Designing a minibinder against a Streptococcus phosphatase

How do you grip a protein surface where aromatic rings sit right beside charged groups? This site on a Streptococcus phosphatase mixes phenylalanine, tyrosine and methionine with glutamate, aspartate and lysine. Covering nonpolar surface is generally favorable, while taking water away from a charge has a cost, and a binder has to balance the two.

The target sequence: MTAFIWDLDGTLIDSYEAIMEALEATYRAFDFQDWDKEAIHAYILKESVGQLLEKKAGETGTSLAQLKAFFNDEQTKRDDKIKLLPSSKEALAFADKEGIQQFMYTHKGASTQAVLENLGIKSYFTEILTGASGFERKPHPEGIYYLMDKYKLNPHDTYYIGDRKLDVEVAKNAGIRSINLTQESSPINQKIQDLRDLETLFTK

The starting minibinder, 70 residues long: GFEEFLEEYRRLEDKEPLKAFFLFSKIYKEYPEELKEFLKKKFPEYEELPEGGKMYYTLRMMKEVLKEER

Co-folded model of the target and the binder:
Amino acid sequence: MTAFIWDLDGTLIDSYEAIMEALEATYRAFDFQDWDKEAIHAYILKESVGQLLEKKAGETGTSLAQLKAFFNDEQTKRDDKIKLLPSSKEALAFADKEGIQQFMYTHKGASTQAVLENLGIKSYFTEILTGASGFERKPHPEGIYYLMDKYKLNPHDTYYIGDRKLDVEVAKNAGIRSINLTQESSPINQKIQDLRDLETLFTK
Amino acid sequence: GFEEFLEEYRRLEDKEPLKAFFLFSKIYKEYPEELKEFLKKKFPEYEELPEGGKMYYTLRMMKEVLKEER
Repeated sequence: MTAFIWDLDGTLIDSYEAIMEALEATYRAFDFQDWDKEAIHAYILKESVGQLLEKKAGETGTSLAQLKAFFNDEQTKRDDKIKLLPSSKEALAFADKEGIQQFMYTHKGASTQAVLENLGIKSYFTEILTGASGFERKPHPEGIYYLMDKYKLNPHDTYYIGDRKLDVEVAKNAGIRSINLTQESSPINQKIQDLRDLETLFTK
Repeated sequence: GFEEFLEEYRRLEDKEPLKAFFLFSKIYKEYPEELKEFLKKKFPEYEELPEGGKMYYTLRMMKEVLKEER
């Protein structure tokens, strides 16, 4: 049985504005003097918000736990700015119609379920793993292993769908396949231009 | 220790799968040599597992050994 494990930010939802505003608020609250919106945006697209916060904690001596908690709270206050990407609902509905079992694995915090409910897509997911679920962060495959074991997923027919290098990496580490909006195709990754491409890839 | 955590894993496996999984994750990280010795007789190929998926296949091997001990 085919299974999809979905990333959220940048894959199904556009959360750029909420994330950048939460980061700016975090820099202000901790009095970091080096706010640079364009550089930080480029950094988190290449690396991650998590890596940025680790970097700032190390540079400033600030508690990483405090930075993460503050950022997550600020992001949650801005959840109303989050919108579906254009093809998200169509892709989820296609997979549902094809009998593909769907899961979510995201770093987004505890507000994830409320956001998904508000956007009308929560019911597509058999289980939703978040930053609050307690798993090691991507590219560590711990959350994927949990889903594979619990739901008896076939590694050769399970796909992690994401938009960043980190997402291909977690799939590789887990021994599953990858579908990715930005990363070049490889033996384990299929690049797609748009989520509607899933219809071509998975139509019988 | 290892044996105590392994017994707890058995108790949790069917009732609280998330807790059981986190306990396995702890065993995998903290007791790699004990886990290797536990699996070695039935799965001598354990140390030859590929990097991708290794923790997952370790979990499957551990569950298989535990099933046979019932």

All structures and binding effects here are computed, and it would take experiments to confirm them. Residues numbered up to 70 are the binder's, and those above 100 are the target's.

At the start, binder helix 2 lies against Phe135, Glu142, Tyr145 and Tyr146, while helix 4 covers Tyr145, Met148 and Asp149. Each round mutates the baseline, meaning the best design so far, and is compared with it.

1. Phe22Leu/Arg60Gln changes a helix 2 ring resting on Gly134 and Phe135, and a helix 4 arginine with no lasting target contact. The result is a predicted gain, and it becomes the baseline. Leu22 still meets Phe135, and Gln60 forms a hydrogen bond to Asp149. That bond may help, but the two mutations are not tested separately.

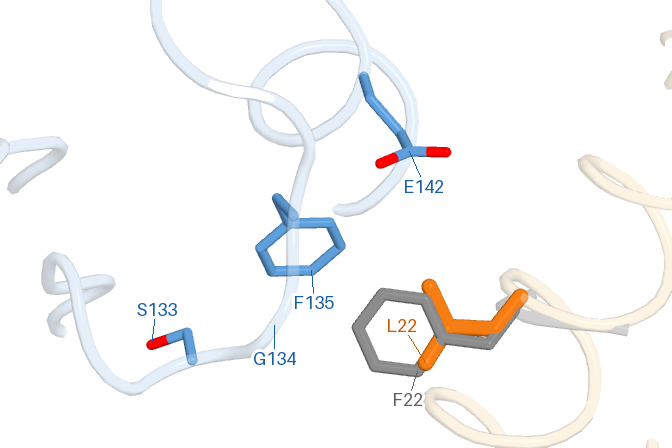
Phe22Leu near Ser133, Gly134, Phe135 and Glu142, with the old side chain in gray, the new one in orange and target residues in blue. Throughout, dashed lines are the polar contacts of just the one model drawn; the discussion ignores those that don't recur across predictions.

2. Lys54Glu/Tyr56Leu alters helix 4, where Lys54 grazes Tyr145 and Tyr56 lies across Tyr145, Met148 and Asp149. This variant is expected to be a much weaker binder and is dropped. It has no reliable placement on the target. Leucine may cover too little of the tyrosine's footprint, though the charge reversal could also matter.

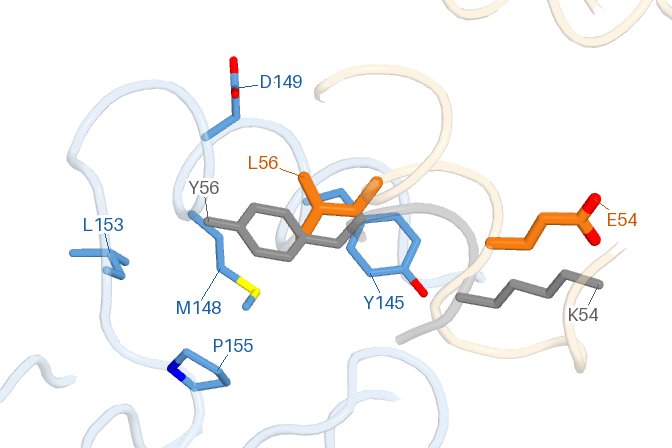
Tyr56Leu and Lys54Glu with target Tyr145, Met148, Asp149, Leu153 and Pro155.

3. Phe5Ala removes a helix 1 ring that makes no consistent contact with the target. A predicted gain follows, and Ala5 is kept. The alanine makes no regular contact either, but Met55 now reaches Glu142. The helices may settle differently, although the contacts offer no direct explanation.

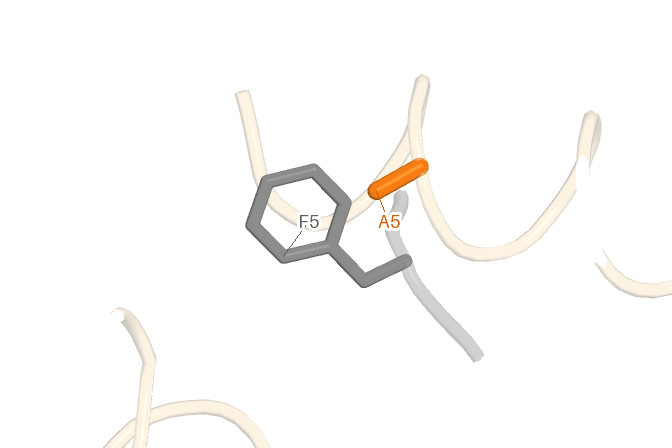
Phe5Ala, with no target residue close enough to draw.

4. Pro17Tyr/Leu22Ser/Lys29Asn reworks helix 2. Pro17 sits against Lys150, Leu22 touches Gly134 and Phe135 in this baseline, and Lys29 forms salt bridges with Glu136 and Glu142. The predicted loss is large, so the baseline stands. No convincing binding arrangement emerges, and added bulk, reduced nonpolar cover and lost charge pairing are all possible causes.

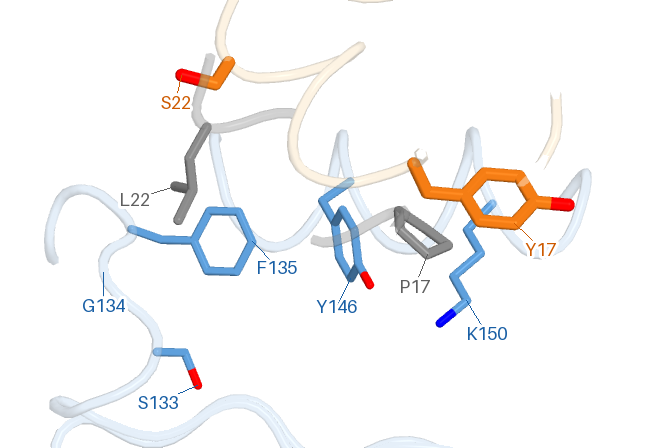
Pro17Tyr and Leu22Ser near target Gly134, Phe135, Tyr146 and Lys150.

5. Pro17Lys/Lys29Arg replaces the proline beside Lys150 and the lysine paired with Glu136 and Glu142. Binding is expected to be far weaker, and neither mutation is kept. The binder's position becomes uncertain. Arginine preserves the charge at 29, so suspicion leans toward position 17, which loses its rigid ring and brings a positive charge near Lys150.

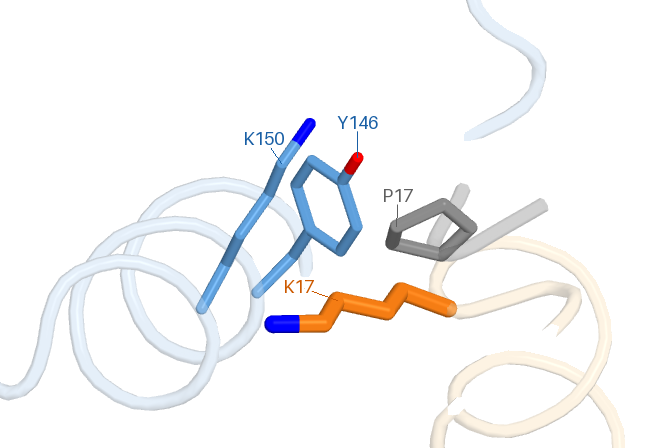
Pro17Lys beside target Tyr146 and Lys150.

6. Phe21Lys/Leu59Val swaps the helix 2 ring nestled among Phe135, Glu142, Tyr145 and Tyr146, and shortens the helix 4 leucine against Asp149. The pair brings a large predicted loss and is set aside. The complex cannot be modelled with confidence. A charged lysine plausibly suits the aromatic cluster poorly, and valine is less at home in a helix than leucine.

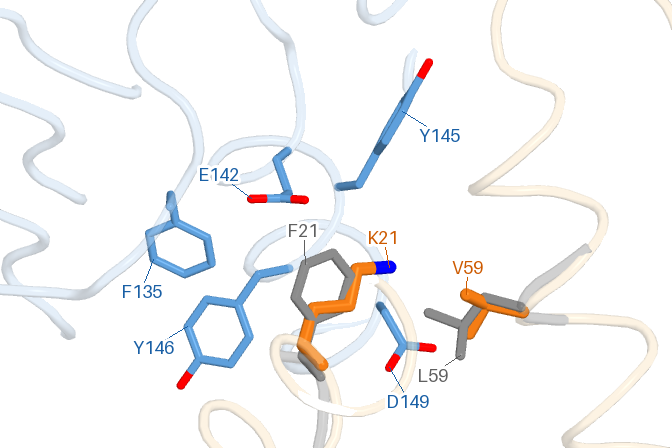
Phe21Lys/Leu59Val laid onto the earlier design's pose, with target Phe135, Glu142, Tyr145, Tyr146 and Asp149.

7. Pro17Val/Tyr56Glu changes the contact with Lys150 and the ring spanning Tyr145, Met148 and Asp149. A much weaker binder is predicted, leaving the baseline unchanged. There is no dependable bound structure to inspect, but Glu56 would give up aromatic packing and put a negative charge near Asp149. Losing the proline may contribute too.

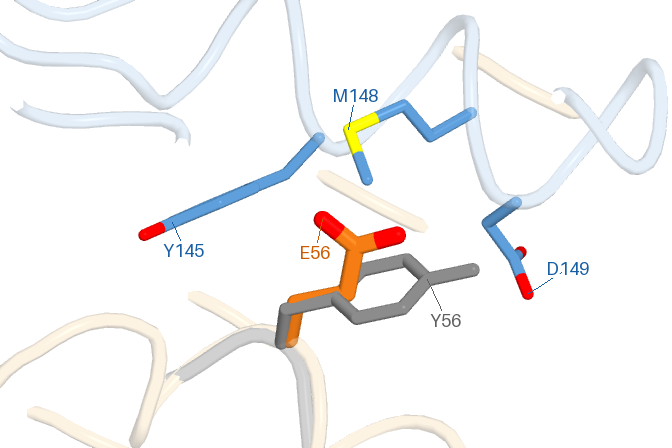
Tyr56Glu overlaid on the earlier design's pose, with target Tyr145, Met148 and Asp149.

8. Pro17Tyr/Phe21Gly adds a ring at the position touching Lys150 and removes the one among Phe135, Tyr145 and Tyr146. This gives a large predicted loss and is discarded. The variant finds no clear seat on the target. Glycine probably leaves the aromatic cluster uncovered and loosens the helix, though its effect cannot be separated from that of Tyr17.

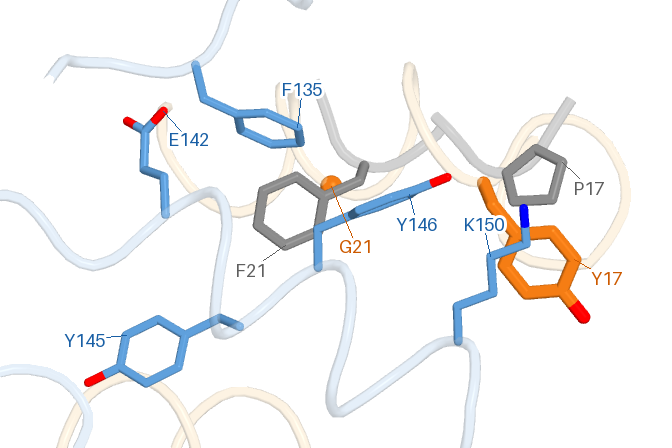
Phe21Gly and Pro17Tyr with target Phe135, Glu142, Tyr145, Tyr146 and Lys150.

9. Gly53Leu adds a side chain to a loop residue that only brushes Tyr145. The design is expected to bind much more weakly, so the baseline keeps its glycine. No trustworthy pose results, and the contacts do not explain why.

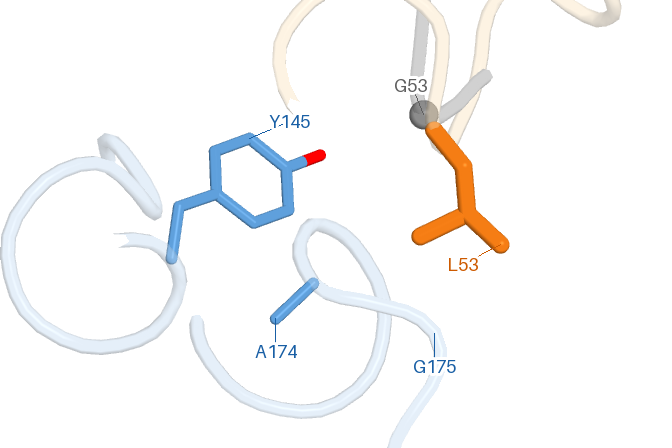
Gly53Leu laid onto the earlier design's pose, near target Tyr145, Ala174 and Gly175.

10. Leu18Met/Phe21Tyr modifies helix 2 residues that both lean on Phe135 and Tyr146, with Phe21 also meeting Glu142 and Tyr145. The outcome is a large predicted loss, and the baseline holds. How the variant would dock is unclear. The space around Phe21 may not accept even an extra hydroxyl, or the more flexible methionine may be responsible.

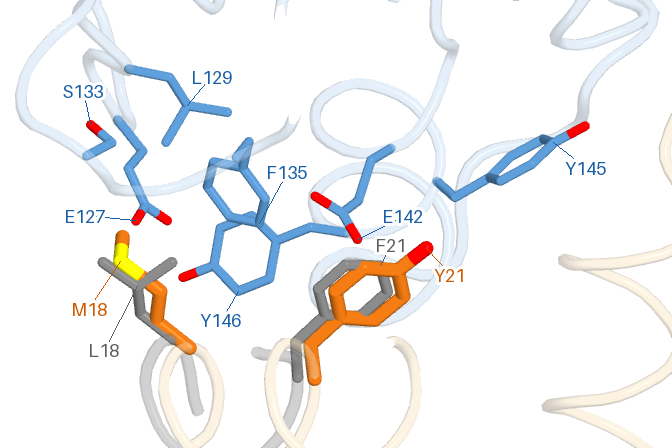
Phe21Tyr and Leu18Met among target residues including Ser133, Phe135, Glu142, Tyr145 and Tyr146.

11. Leu18Lys/Lys29Arg/Gly53Leu changes the leucine on Phe135 and Tyr146, the lysine bridging to Glu136 and Glu142, and the glycine at the edge of Tyr145. This is expected to be a stronger binder, and all three mutations enter the baseline. Lys18 retains the aromatic contacts and adds a hydrogen bond to the Ser133 backbone. Leu53 rests on Pro155 and Gly175, while its backbone hydrogen-bonds to Tyr145. Tyr56 now reaches Pro155, though Arg29 only skims Glu142 and Met55 loses touch with it. Since Gly53Leu alone gives a large predicted loss, its effect seems to depend on the accompanying mutations.

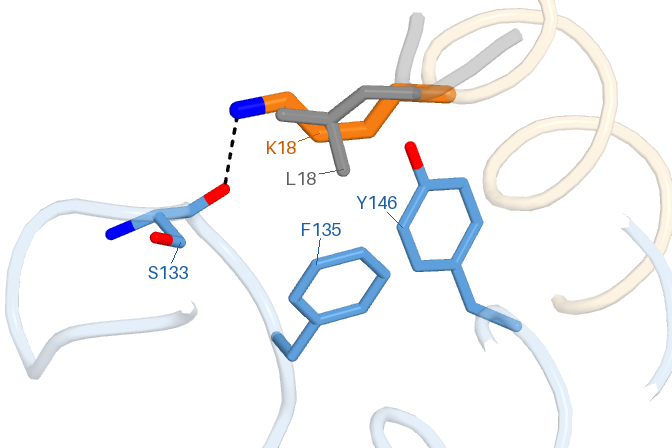
Leu18Lys with target Ser133, Phe135 and Tyr146.

12. Phe21His/Ser25Ala/Lys63Met replaces the ring in the aromatic cluster, a helix 2 serine hydrogen-bonded to Glu142, and a helix 4 lysine salt-bridged to Asp149. Predicted binding falls sharply, and the variant is dropped. It lacks a well-defined position on the target. Histidine is smaller and more polar than phenylalanine, and both acids would lose a partner, so any of the three could be at fault.

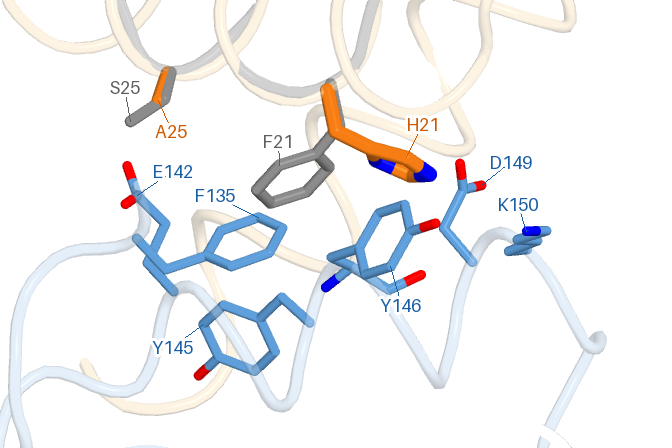
Phe21His and Ser25Ala overlaid on the earlier design's pose, near target Phe135, Glu142, Tyr145 and Tyr146.

13. Leu59Asn puts an amide in place of the leucine lying against Asp149. The predicted loss is large, and Leu59 stays. Asn59 does hydrogen-bond to Asp149, but Phe21 loses Phe135, Tyr56 loses Pro155, and Lys63 comes near the like-charged Lys152. The new bond apparently cannot pay for poorer packing across both helices.

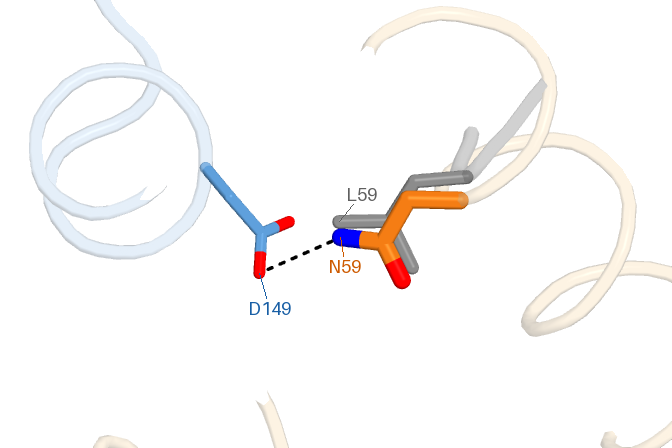
Leu59Asn beside target Asp149.

14. Phe21Tyr/Leu22Phe adds a hydroxyl to the ring in the aromatic cluster and restores the original residue at 22, where leucine touches Phe135. The variant is expected to be a far weaker binder and is not carried forward. Its docking is unresolved. The starting design forms an interface with Phe22, so Tyr21, shared with round 10, is the likelier cause.

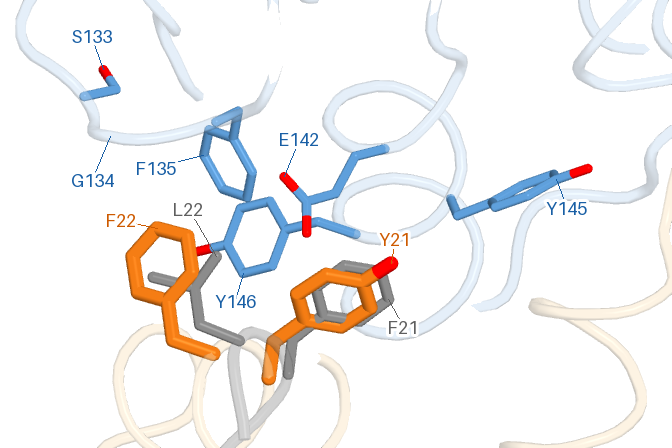
Phe21Tyr/Leu22Phe with target Gly134, Phe135, Glu142, Tyr145 and Tyr146.

15. Phe21Trp/Leu53Ile enlarges the ring among Phe135, Tyr145 and Tyr146, and reshapes the loop residue contacting Tyr145, Pro155 and Gly175. A large predicted loss leaves the baseline as it is. No credible complex emerges. Tryptophan may be too bulky, or isoleucine's branch near the backbone may strain the loop.

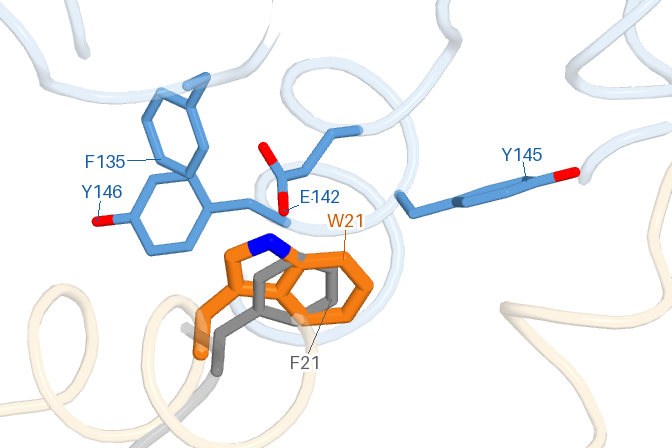
Phe21Trp among target Phe135, Glu142, Tyr145 and Tyr146.

The best design comes from round 11 and carries Phe5Ala/Leu18Lys/Phe22Leu/Lys29Arg/Gly53Leu/Arg60Gln. Its interface is modelled with confidence, and it is expected to be a much stronger binder than the starting design.

The final sequence: GFEEALEEYRRLEDKEPKKAFLLFSKIYREYPEELKEFLKKKFPEYEELPEGLKMYYTLQMMKEVLKEER

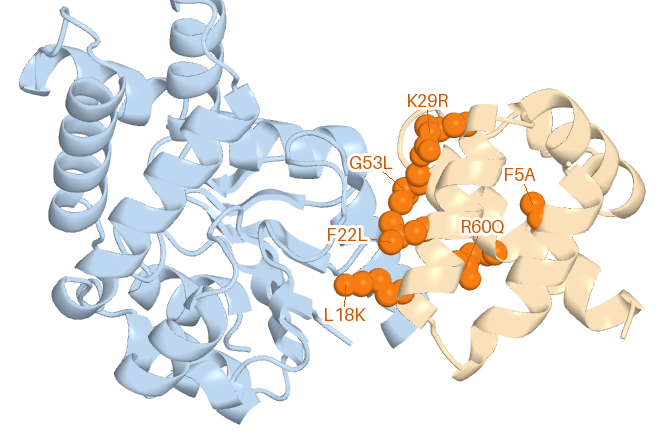
The whole final complex, with the target in pale blue, the binder in pale orange and side chains that differ from the start as orange spheres.

For this target, the predictions favor an aromatic core, with Phe21 among Phe135, Tyr145 and Tyr146, and Tyr56 across Tyr145, Met148, Asp149 and Pro155. Around it they favor nonpolar packing from Pro17, Leu22, Met55 and Leu59, plus polar partners for the acids: Ser25 for Glu142, and Gln60 and Lys63 for Asp149. Lys18 and Leu53 extend the interface when introduced together with Arg29.

The predictions argue against asparagine at 59 and against adding Leu53 alone. They also discourage replacing Pro17, Tyr56 or Phe21, the last even with another aromatic residue, although each of those positions is only ever mutated alongside others.